# Reading a Nanobody Interface, One Substitution at a Time

The target is a DUF4426 domain-containing protein from Gammaproteobacteria.

Target sequence: MNFAYRVFSAISLGLLLCFSAASQAQETPPVTATSKQFGNDTVHFSVLNTSFLTPQVARSYGIVRGKNKFLINVSVRRQSGPDNIALRATINGTQSDLIHRTPLDFREVIEQDAVYYIAEFAISNDERRDFRLQVNVDDKPSYDVQFIKMLYVDK

Starting nanobody, numbered sequentially along the chain: EVQLVESGGGLVQAGGSLRLSCAASGFTVSSSNMYWYRQAPGKEREWVAAISMDGFTTYADSVKGRFTISRDNSKNTVYLQMNSLKPEDTAVYYCNVQNFIRLNTRLDYWGQGTQVTVSS

This is the structural model for those sequences.
């Protein structure tokens, strides 16, 4: 049976897959959506090579496309009974190549039923990058997320 | 209607080569990001290679230097040339297109897959 088309949110927790069985670092350019749960709240995050955005999509968000340019996308959703709602948040984050740790400059995007935060950054070579996020919603303690991605630059 | 049809899989000895094809219809390959994934029995589907709409290519570390993704826009087809095949390359290989319509929303279509078996 052929596979039906599916619409994915970039912050999809999706069906796709919360397989907890990944025992090694996943090589997943150009898009991987991942999440971490904090009670009824879930922080969704993904890293994307901007050359995989259409020129039209990139322009609509003011994103510069490039083979060495990336964005990180972060959102928070709360399950409240039957409702899954988008939360506004304050995101403070860094990315590191194990030598330098650089702040990520997040900006808010509000669309229909979505609120998310994007930061752009660049890399010079194929590199493993360590990401650290502090996510604050309401007056709760910070939701801390750390993850590692292997990022690739097209040549 | 979007369709992706993979072909070219089969049984091959270690060290051999295969070329997979992905014939696309319902959209234009040259305006899309195209991907190859694979899934071995009992494992999660993993990304193998990608070609962006601008023609930039990128590869998973496990296949870099051995596999080449390419496309023929006149045939609306994407290829995966697989050289120096190893038993660990045994998997079902899937063609995939992911086109963003918004930054948080993408259309994501998969083919039905083609089996590649590498014997030692």
């Amino acid at each position: 049976m052929n596979f039906a088309y599916r619409v994915f949110s970039a912050i999809s927790l999706g069906l796709l897959l919360c397989f907890s069985a990944a025992s090694q670092a996943q090589e997943t350019p150009p898009v991987t959506a991942t999440s971490k749960q904090f009670g009824n709240d879930t922080v969704h995050f993904s890293v994307l090579n901007t050359s995989f955005l259409t020129p039209q999509v990139a322009r609509s968000y003011g994103i510069v496309r490039g083979k060495n340019k990336f964005l990180i996308n972060v959102s928070v959703r709360r399950q409240s009974g039957p409702d899954n709602i988008a939360l506004r948040a304050t995101i403070n984050g860094t990315q590191s190549d194990l030598i330098h740790r650089t702040p990520l400059d997040f900006r808010e995007v509000i669309e229909q039923d979505a609120v998310y935060y994007i930061a752009e950054f660049a890399i010079s070579n194929d590199e493993r990058r360590d990401f650290r996020l502090q996510v604050n919603v309401d007056d709760k303690p910070s939701y801390d997320v750390q993850f590692i991605k292997m990022l690739y630059v097209d040549k | 209607e979007v369709q992706l049809v993979e072909s070219g899989g089969g049984l091959v000895q270690a060290g051999g080569s295969l070329r997979l094809s992905c014939a696309a219809s319902g959209f234009t390959v040259s305006s899309s990001n195209m991907y190859w994934y694979r899934q071995a029995p009992g494992k999660e589907r993993e990304w193998v290679a990608a070609i962006s709409m601008d023609g930039f290519t990128t590869y998973a570390d496990s296949v870099k230097g051995r596999f080449t993704i390419s496309r023929d826009n006149s045939k609306n087809t994407v290829y995966l040339q697989m050289n120096s095949l190893k038993p660990e390359d045994t998997a079902v290989y899937y063609c995939n297109v992911q086109n963003f319509i918004r930054l948080n929303t993408r259309l994501d279509y998969w083919g039905q897959g083609t089996q590649v078996t590498v014997s030692s």

Every effect on binding described here comes from a structure prediction model, not from an experiment.

## Round 1: F56R and T58I

This round makes two substitutions in CDR2, F56R and T58I. The pair ranks far higher than the starting design, so both are carried forward into the new parent. In the starting model, the binder's F56 lies against the target's S51, K67 and D154, while T58 only grazes F52, Y152 and D154. After the change, R56 forms a salt bridge with the target's D154, and I58 makes fuller contact with the same three residues T58 skimmed. The pose also shifts. A likely reason is that arginine's positive charge suits D154 while isoleucine adds greasy surface beside the aromatic F52 and Y152, though the two effects can't be separated.

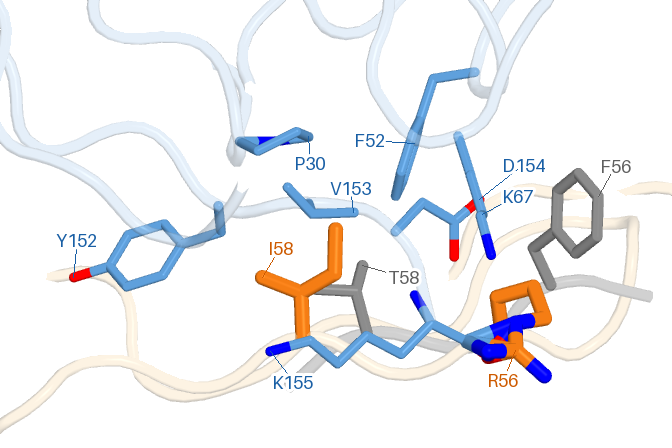
F56R and T58I near the target's F52, Y152, D154 and K155, with the old side chains in gray, the new ones in orange and the target's residues in blue. Here and below, any dashes link polar atoms that lie close in one sampled model; only those that persist from model to model count as bonds in the text.

## Round 2: I101T and R102D

Both substitutions sit in CDR3: I101T and R102D. Together they are predicted to be severely damaging, and the parent stays as it was. In the parent, the binder's I101 skims the target's V57, and R102 lies close to V57, Y61 and E111 without firm contact. The model finds no reliable placement for the variant, so there are no new contacts to compare. One plausible factor is charge: R102D puts a negative side chain near the target's negative E111.

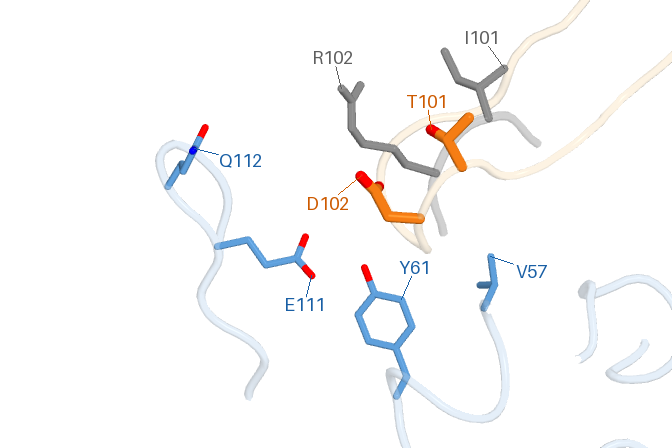
I101T and R102D near the target's V57, Y61 and E111.

## Round 3: Y35S and I101Y

Here Y35S changes CDR1 and I101Y changes CDR3. The pair ranks far lower than the parent, and neither is kept. The binder's Y35 rests against the target's P29 and F52, whereas I101 has only a light touch on V57. No trustworthy pose emerges for the variant. Serine is much smaller than tyrosine and has no ring, so losing the contact with P29 and F52 may be part of the problem; the share due to I101Y is unknown.

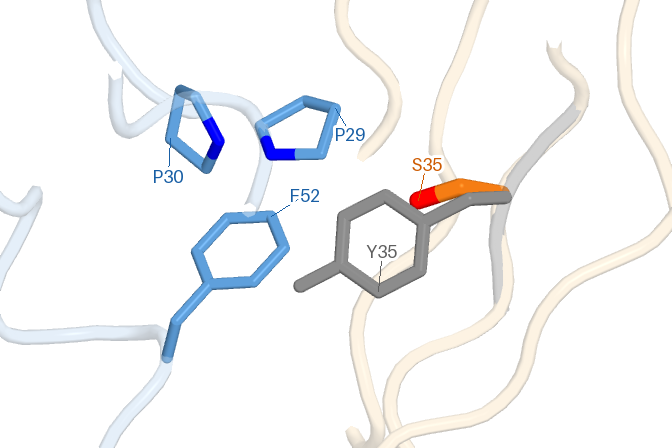
Y35S beside the target's P29, P30 and F52, with the variant laid onto the parent's pose.

## Round 4: L103P and Y109F

L103P and Y109F both fall in CDR3. With them in place, the modelled interaction gets much weaker, so the parent is retained. The binder's L103 is surrounded by the target's L53, Y61, I63, L71, Y116 and I118, and its backbone hydrogen-bonds to Y61. Y109 has no steady contact with the target. The variant's position can't be predicted with confidence. Proline restricts the backbone and has a different shape from leucine, which could plausibly disturb both the loop and this greasy contact.

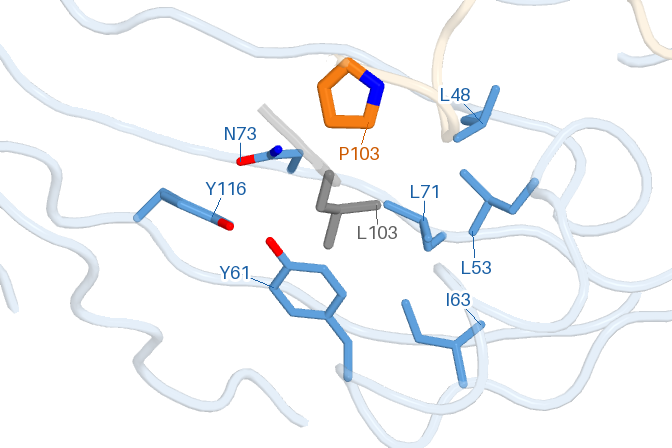
L103P among the target's L53, Y61, I63, L71 and Y116, with the variant laid onto the parent's pose.

## Round 5: S52G and F100P

S52G removes a small side chain from CDR2, and F100P replaces an aromatic one in CDR3. The combination is predicted to be highly damaging, and the parent does not change. In the parent, the binder's S52 sits against the target's F52, while F100 covers L48 and L53. The model offers no dependable arrangement for the variant. Proline lacks phenylalanine's broad aromatic ring, so weaker cover over the two leucines is a reasonable suspicion, but S52G may contribute too.

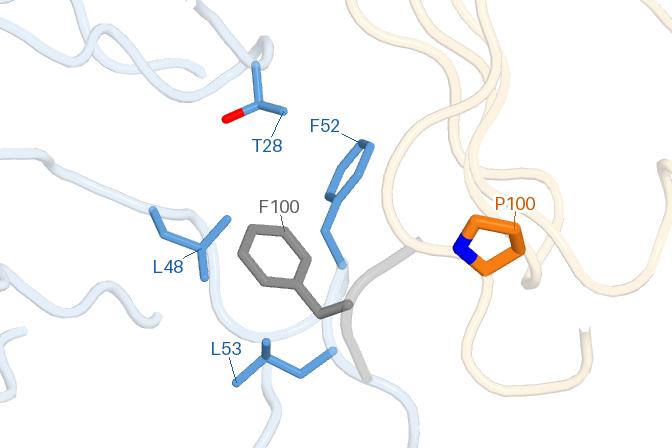
F100P near the target's L48, F52 and L53, with the variant laid onto the parent's pose.

## Round 6: R56Y and R102G

R56Y alters CDR2 and R102G alters CDR3. The pair ranks far below the parent, which carries on unchanged. This time there is a pose to read. The binder's Y56 still touches the target's D154, and now K67, but the salt bridge to D154 is gone. G102 merely brushes V57. As the pose shifts, L103 loses its backbone hydrogen bond to Y61 and its contact with Y116, while N104 gains a hydrogen bond to N73. Tyrosine cannot replace arginine's charge, which may explain some of the loss.

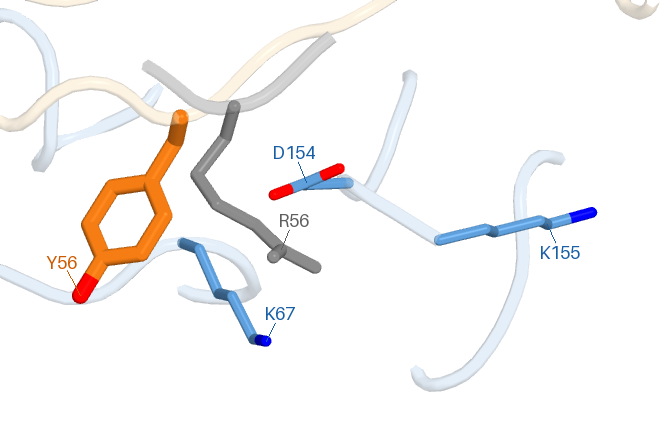
R56Y near the target's K67, D154 and K155.

## Round 7: Y35E and Y109F

The substitutions are Y35E in CDR1 and Y109F in CDR3. Predicted binding falls sharply, and both are dropped. The binder's Y35 lies against the target's P29 and F52 in the parent; Y109 makes no lasting contact. The variant yields no pose worth interpreting. Glutamate brings a negative charge to a spot bordered by a proline and a phenylalanine, probably a poor exchange for an aromatic ring.

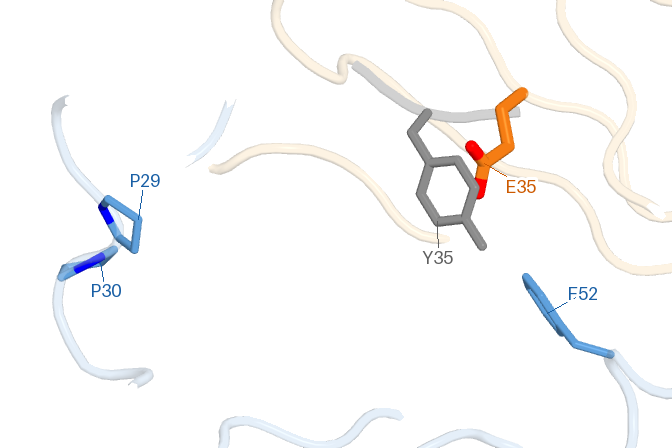
Y35E beside the target's P29, P30 and F52.

## Round 8: S52P and R102F

S52P is in CDR2, and R102F is in CDR3. The model judges the pair far worse than the parent, so nothing is carried forward. The binder's S52 touches the target's F52, and R102 hovers near V57, Y61 and E111. Where the altered binder would sit remains unclear. Phenylalanine has no charge to offer E111, and proline constrains the CDR2 backbone; either might matter, and this round cannot tell them apart.

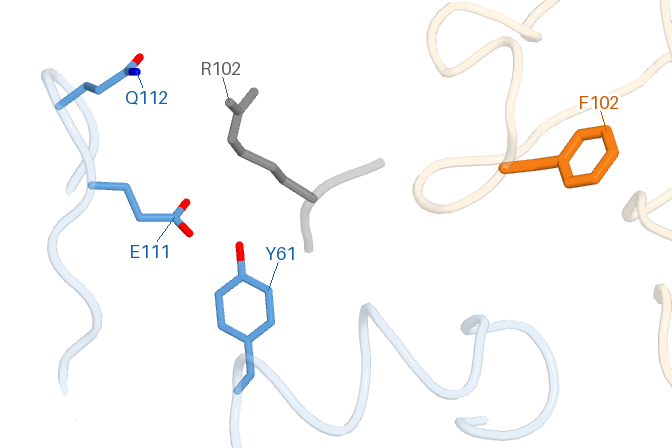
R102F near the target's Y61, E111 and Q112, with the variant laid onto the parent's pose.

## Round 9: M53L and R106I

This round combines M53L in CDR2 with R106I in CDR3. The variant ranks higher than the parent, a plain gain, and both substitutions are carried forward. The binder's residue 53 touches the target's T54 before and after. Residue 106 changes more: R106 has no steady partner, whereas I106 rests against T28, P29 and P30 and forms a backbone-to-backbone hydrogen bond with T28. The pose shifts, bringing the binder's F100 onto P30 and I101 onto E27, while Y37 and W47 leave P29. Isoleucine's greasy side chain plausibly suits the two prolines better than a charged arginine.

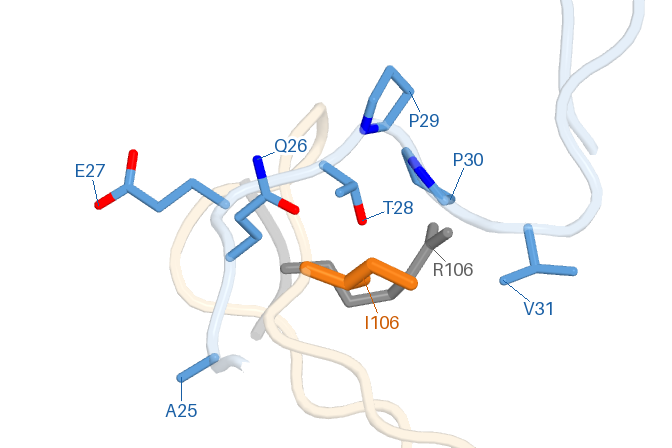
R106I along the target's E27, T28, P29 and P30.

## Round 10: L103S and D108G

L103S and D108G are both CDR3 substitutions. They are predicted to be strongly damaging as a pair, leaving the parent in place. The binder's L103 fills a greasy patch formed by the target's L53, Y61, I63, L71, Y116 and I118, and D108 hydrogen-bonds to T28. The variant has no well-defined pose. Serine is smaller and more polar than leucine, so it probably fills this patch poorly; glycine, with no side chain, also cannot keep any side-chain bond to T28.

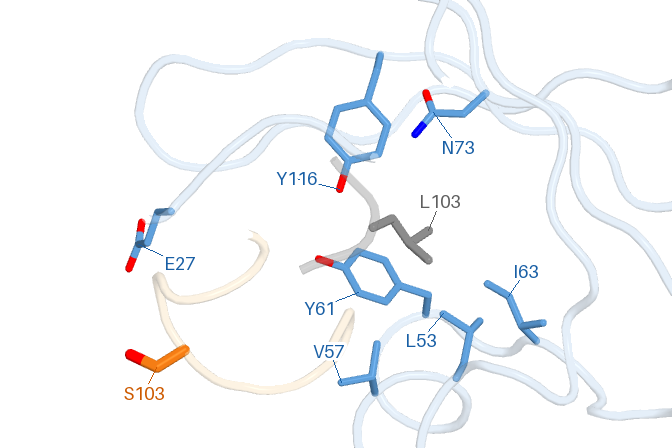
L103S near the target's L53, Y61, I63 and Y116, with the variant laid onto the parent's pose.

## Round 11: R102G and I106R

Two CDR3 positions change here, through R102G and I106R. The variant ranks far lower, and the parent keeps both of its original residues. The binder's R102 now forms a salt bridge with the target's E27, which G102 cannot make; it only skims V57 and Y61. R106 gives up the contacts with T28, P29 and P30, leaving a faint touch on V31. F100 also leaves P30, and I101 leaves E27. Losing the arginine's charge opposite E27 is one likely cost.

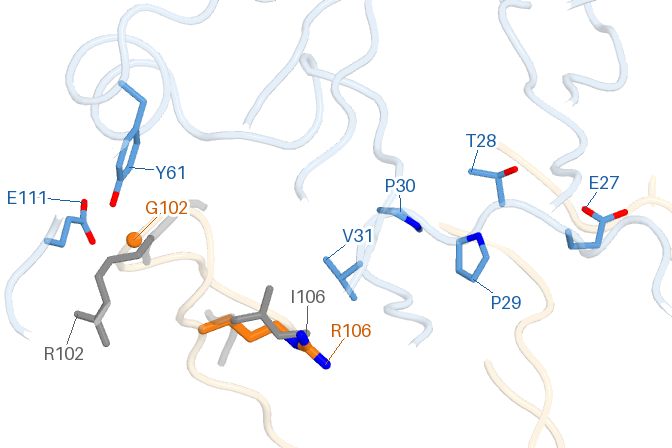
R102G and I106R near the target's E27, T28, P29, P30 and V31.

## Round 12: L53K and I106S

L53K changes CDR2, and I106S changes CDR3. The modelled interaction becomes much weaker, so neither is retained. In the parent, the binder's L53 meets the target's T54, while I106 covers T28, P29 and P30 and shares a backbone hydrogen bond with T28. No confident arrangement is available for the variant. Serine offers far less greasy surface to the prolines than isoleucine, a possible cause, although L53K could be responsible as well.

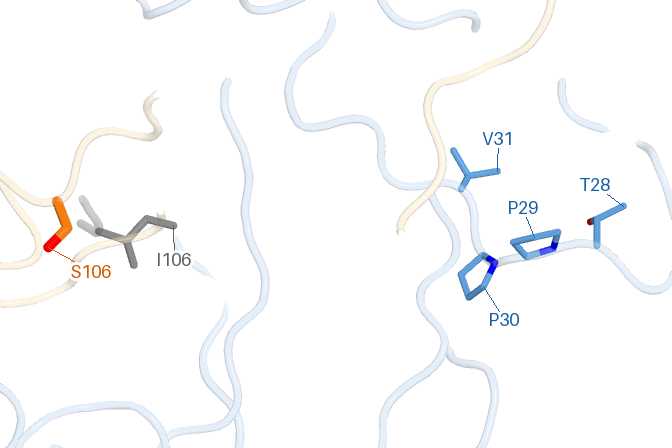
I106S near the target's T28, P29, P30 and V31.

## Round 13: F100M and N104H

F100M and N104H are neighbouring CDR3 substitutions. The pair is predicted to be much worse than the parent and is set aside. Yet the binder's M100 still covers the target's L48 and L53, trading P30 for V31, and H104 adds a hydrogen bond to E111 and touches A10, E111, A114 and Y116. Elsewhere, K64 loses its salt bridge with D126, and I101 moves off E27. The contacts alone do not explain so large a drop.

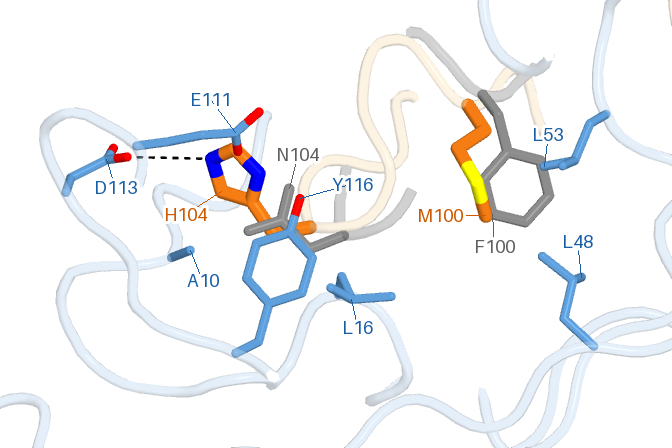
F100M and N104H near the target's A10, L48, L53, E111 and Y116, with the old binder laid onto the new pose.

## Round 14: N33M and Q98F

N33M lies in CDR1, and Q98F lies in CDR3. Together they rank far lower, and the parent stands. The binder's N33 side chain hydrogen-bonds to the backbone of the target's F52 and rests against that residue; Q98 touches V31. The variant's pose is too uncertain to describe. Methionine's side chain cannot make asparagine's hydrogen bond, a probable loss at F52, but the effect of Q98F is not isolated.

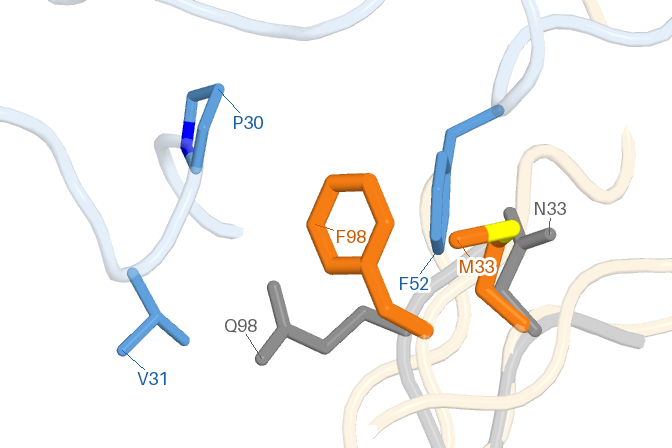
N33M and Q98F near the target's P30, V31 and F52, with the variant laid onto the parent's pose.

## Round 15: F100W and R102L

This CDR3 pair consists of F100W and R102L. It is predicted to be very damaging, so the parent continues. The binder's W100 keeps the target's L48 and L53 but exchanges P30 for V31. L102 only grazes Y61 and E111, and the salt bridge to E27 disappears. The pose shifts, taking I58 off F52 and I101 off E27. Leucine's lack of charge may account for part of the decline.

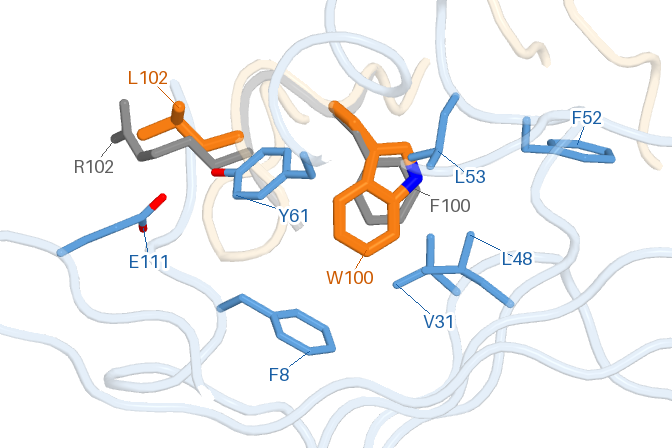
F100W and R102L near the target's V31, L48, L53, Y61 and E111, with the old binder laid onto the new pose.

## Round 16: S52N and R56F

S52N and R56F are both in CDR2. The pair is predicted to be advantageous, ranking plainly above the parent, and both are carried forward. The binder's N52 keeps S52's contact with the target's F52 and adds hydrogen bonds to the side chain and backbone of S51. R56 bonded to S51 and touched K67; F56 instead lies against F52, Y152, V153 and D154. K64 loses its salt bridge with D126 as the pose shifts. Phenylalanine plausibly suits the aromatic F52 and Y152, even though this restores the starting residue.

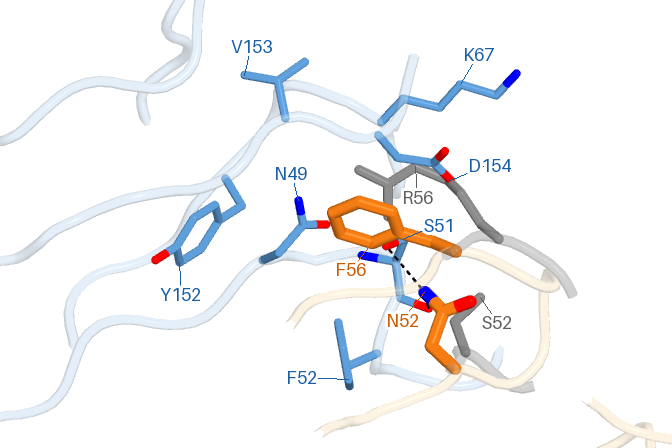
S52N and R56F near the target's S51, F52, Y152, V153 and D154.

## Round 17: L103T and L107F

L103T and L107F alter two CDR3 leucines. The variant ranks far lower than the parent, and both leucines stay. The binder's T103 keeps contact with the target's Y61 and I118 and gains a hydrogen bond to N73, but loses L53, I63, L71 and Y116, along with the backbone bond to Y61. F107 no longer has L107's contact with E27. Threonine is smaller and more polar than leucine, which probably makes it a weaker match for the greasy patch.

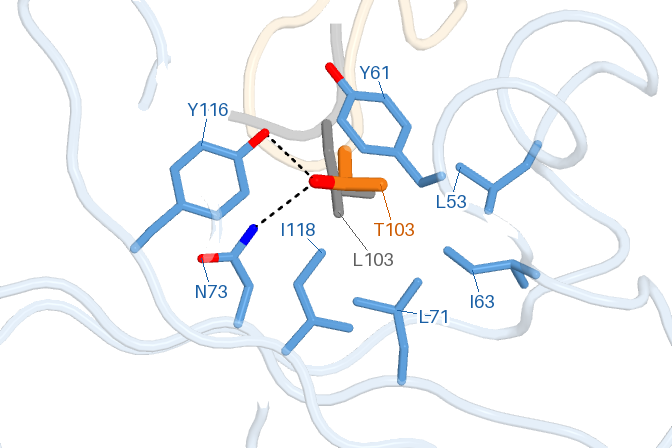
L103T among the target's L53, Y61, I63, L71, N73, Y116 and I118.

## The final design

The best design is the parent from round 16. It differs from the start by S52N, M53L, T58I and R106I, and is predicted to rank far higher.

Final nanobody: EVQLVESGGGLVQAGGSLRLSCAASGFTVSSSNMYWYRQAPGKEREWVAAINLDGFTIYADSVKGRFTISRDNSKNTVYLQMNSLKPEDTAVYYCNVQNFIRLNTILDYWGQGTQVTVSS

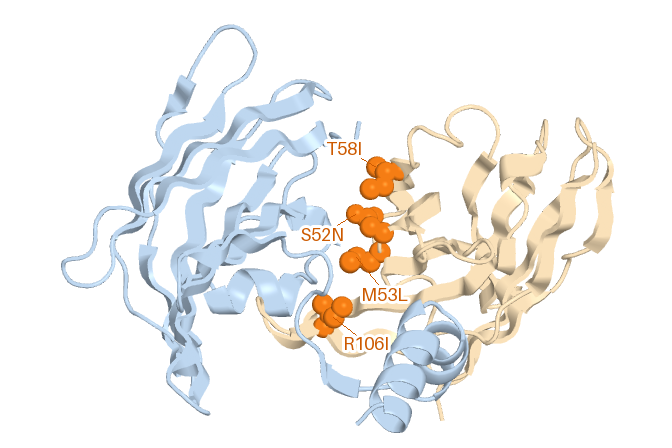
The whole final complex, with the target in pale blue, the binder in pale orange and the side chains that differ from the start as orange spheres.

## What this target wants from a binder

The predictions favor a greasy CDR3 centre. Keep leucine at 103, facing the target's L53, Y61, I63, L71, Y116 and I118: proline, serine and threonine all appear in pairs that rank far lower. Keep phenylalanine at 100 over L48 and L53, since proline, methionine and tryptophan fare no better. At 106, isoleucine suits T28 and P30; pairs that put arginine or serine there lose heavily.

Arginine at 102 is worth keeping for its salt bridge with E27. Aspartate, glycine, phenylalanine and leucine all occur in failing pairs.

In CDR2, asparagine at 52 reaches S51, while glycine and proline there do poorly. Leucine at 53 and isoleucine at 58 belong to favored pairs. Position 56 depends on its surroundings: arginine and phenylalanine each appear in a gain, tyrosine in a loss. In CDR1, the predictions favor asparagine at 33 beside F52 and tyrosine at 35, over methionine and over serine or glutamate respectively.

Avoid small or polar replacements in the leucine patch, loss of charge opposite E27, and judging a design by its number of contacts. Every substitution was tested in a pair, so these remain leanings rather than isolated effects.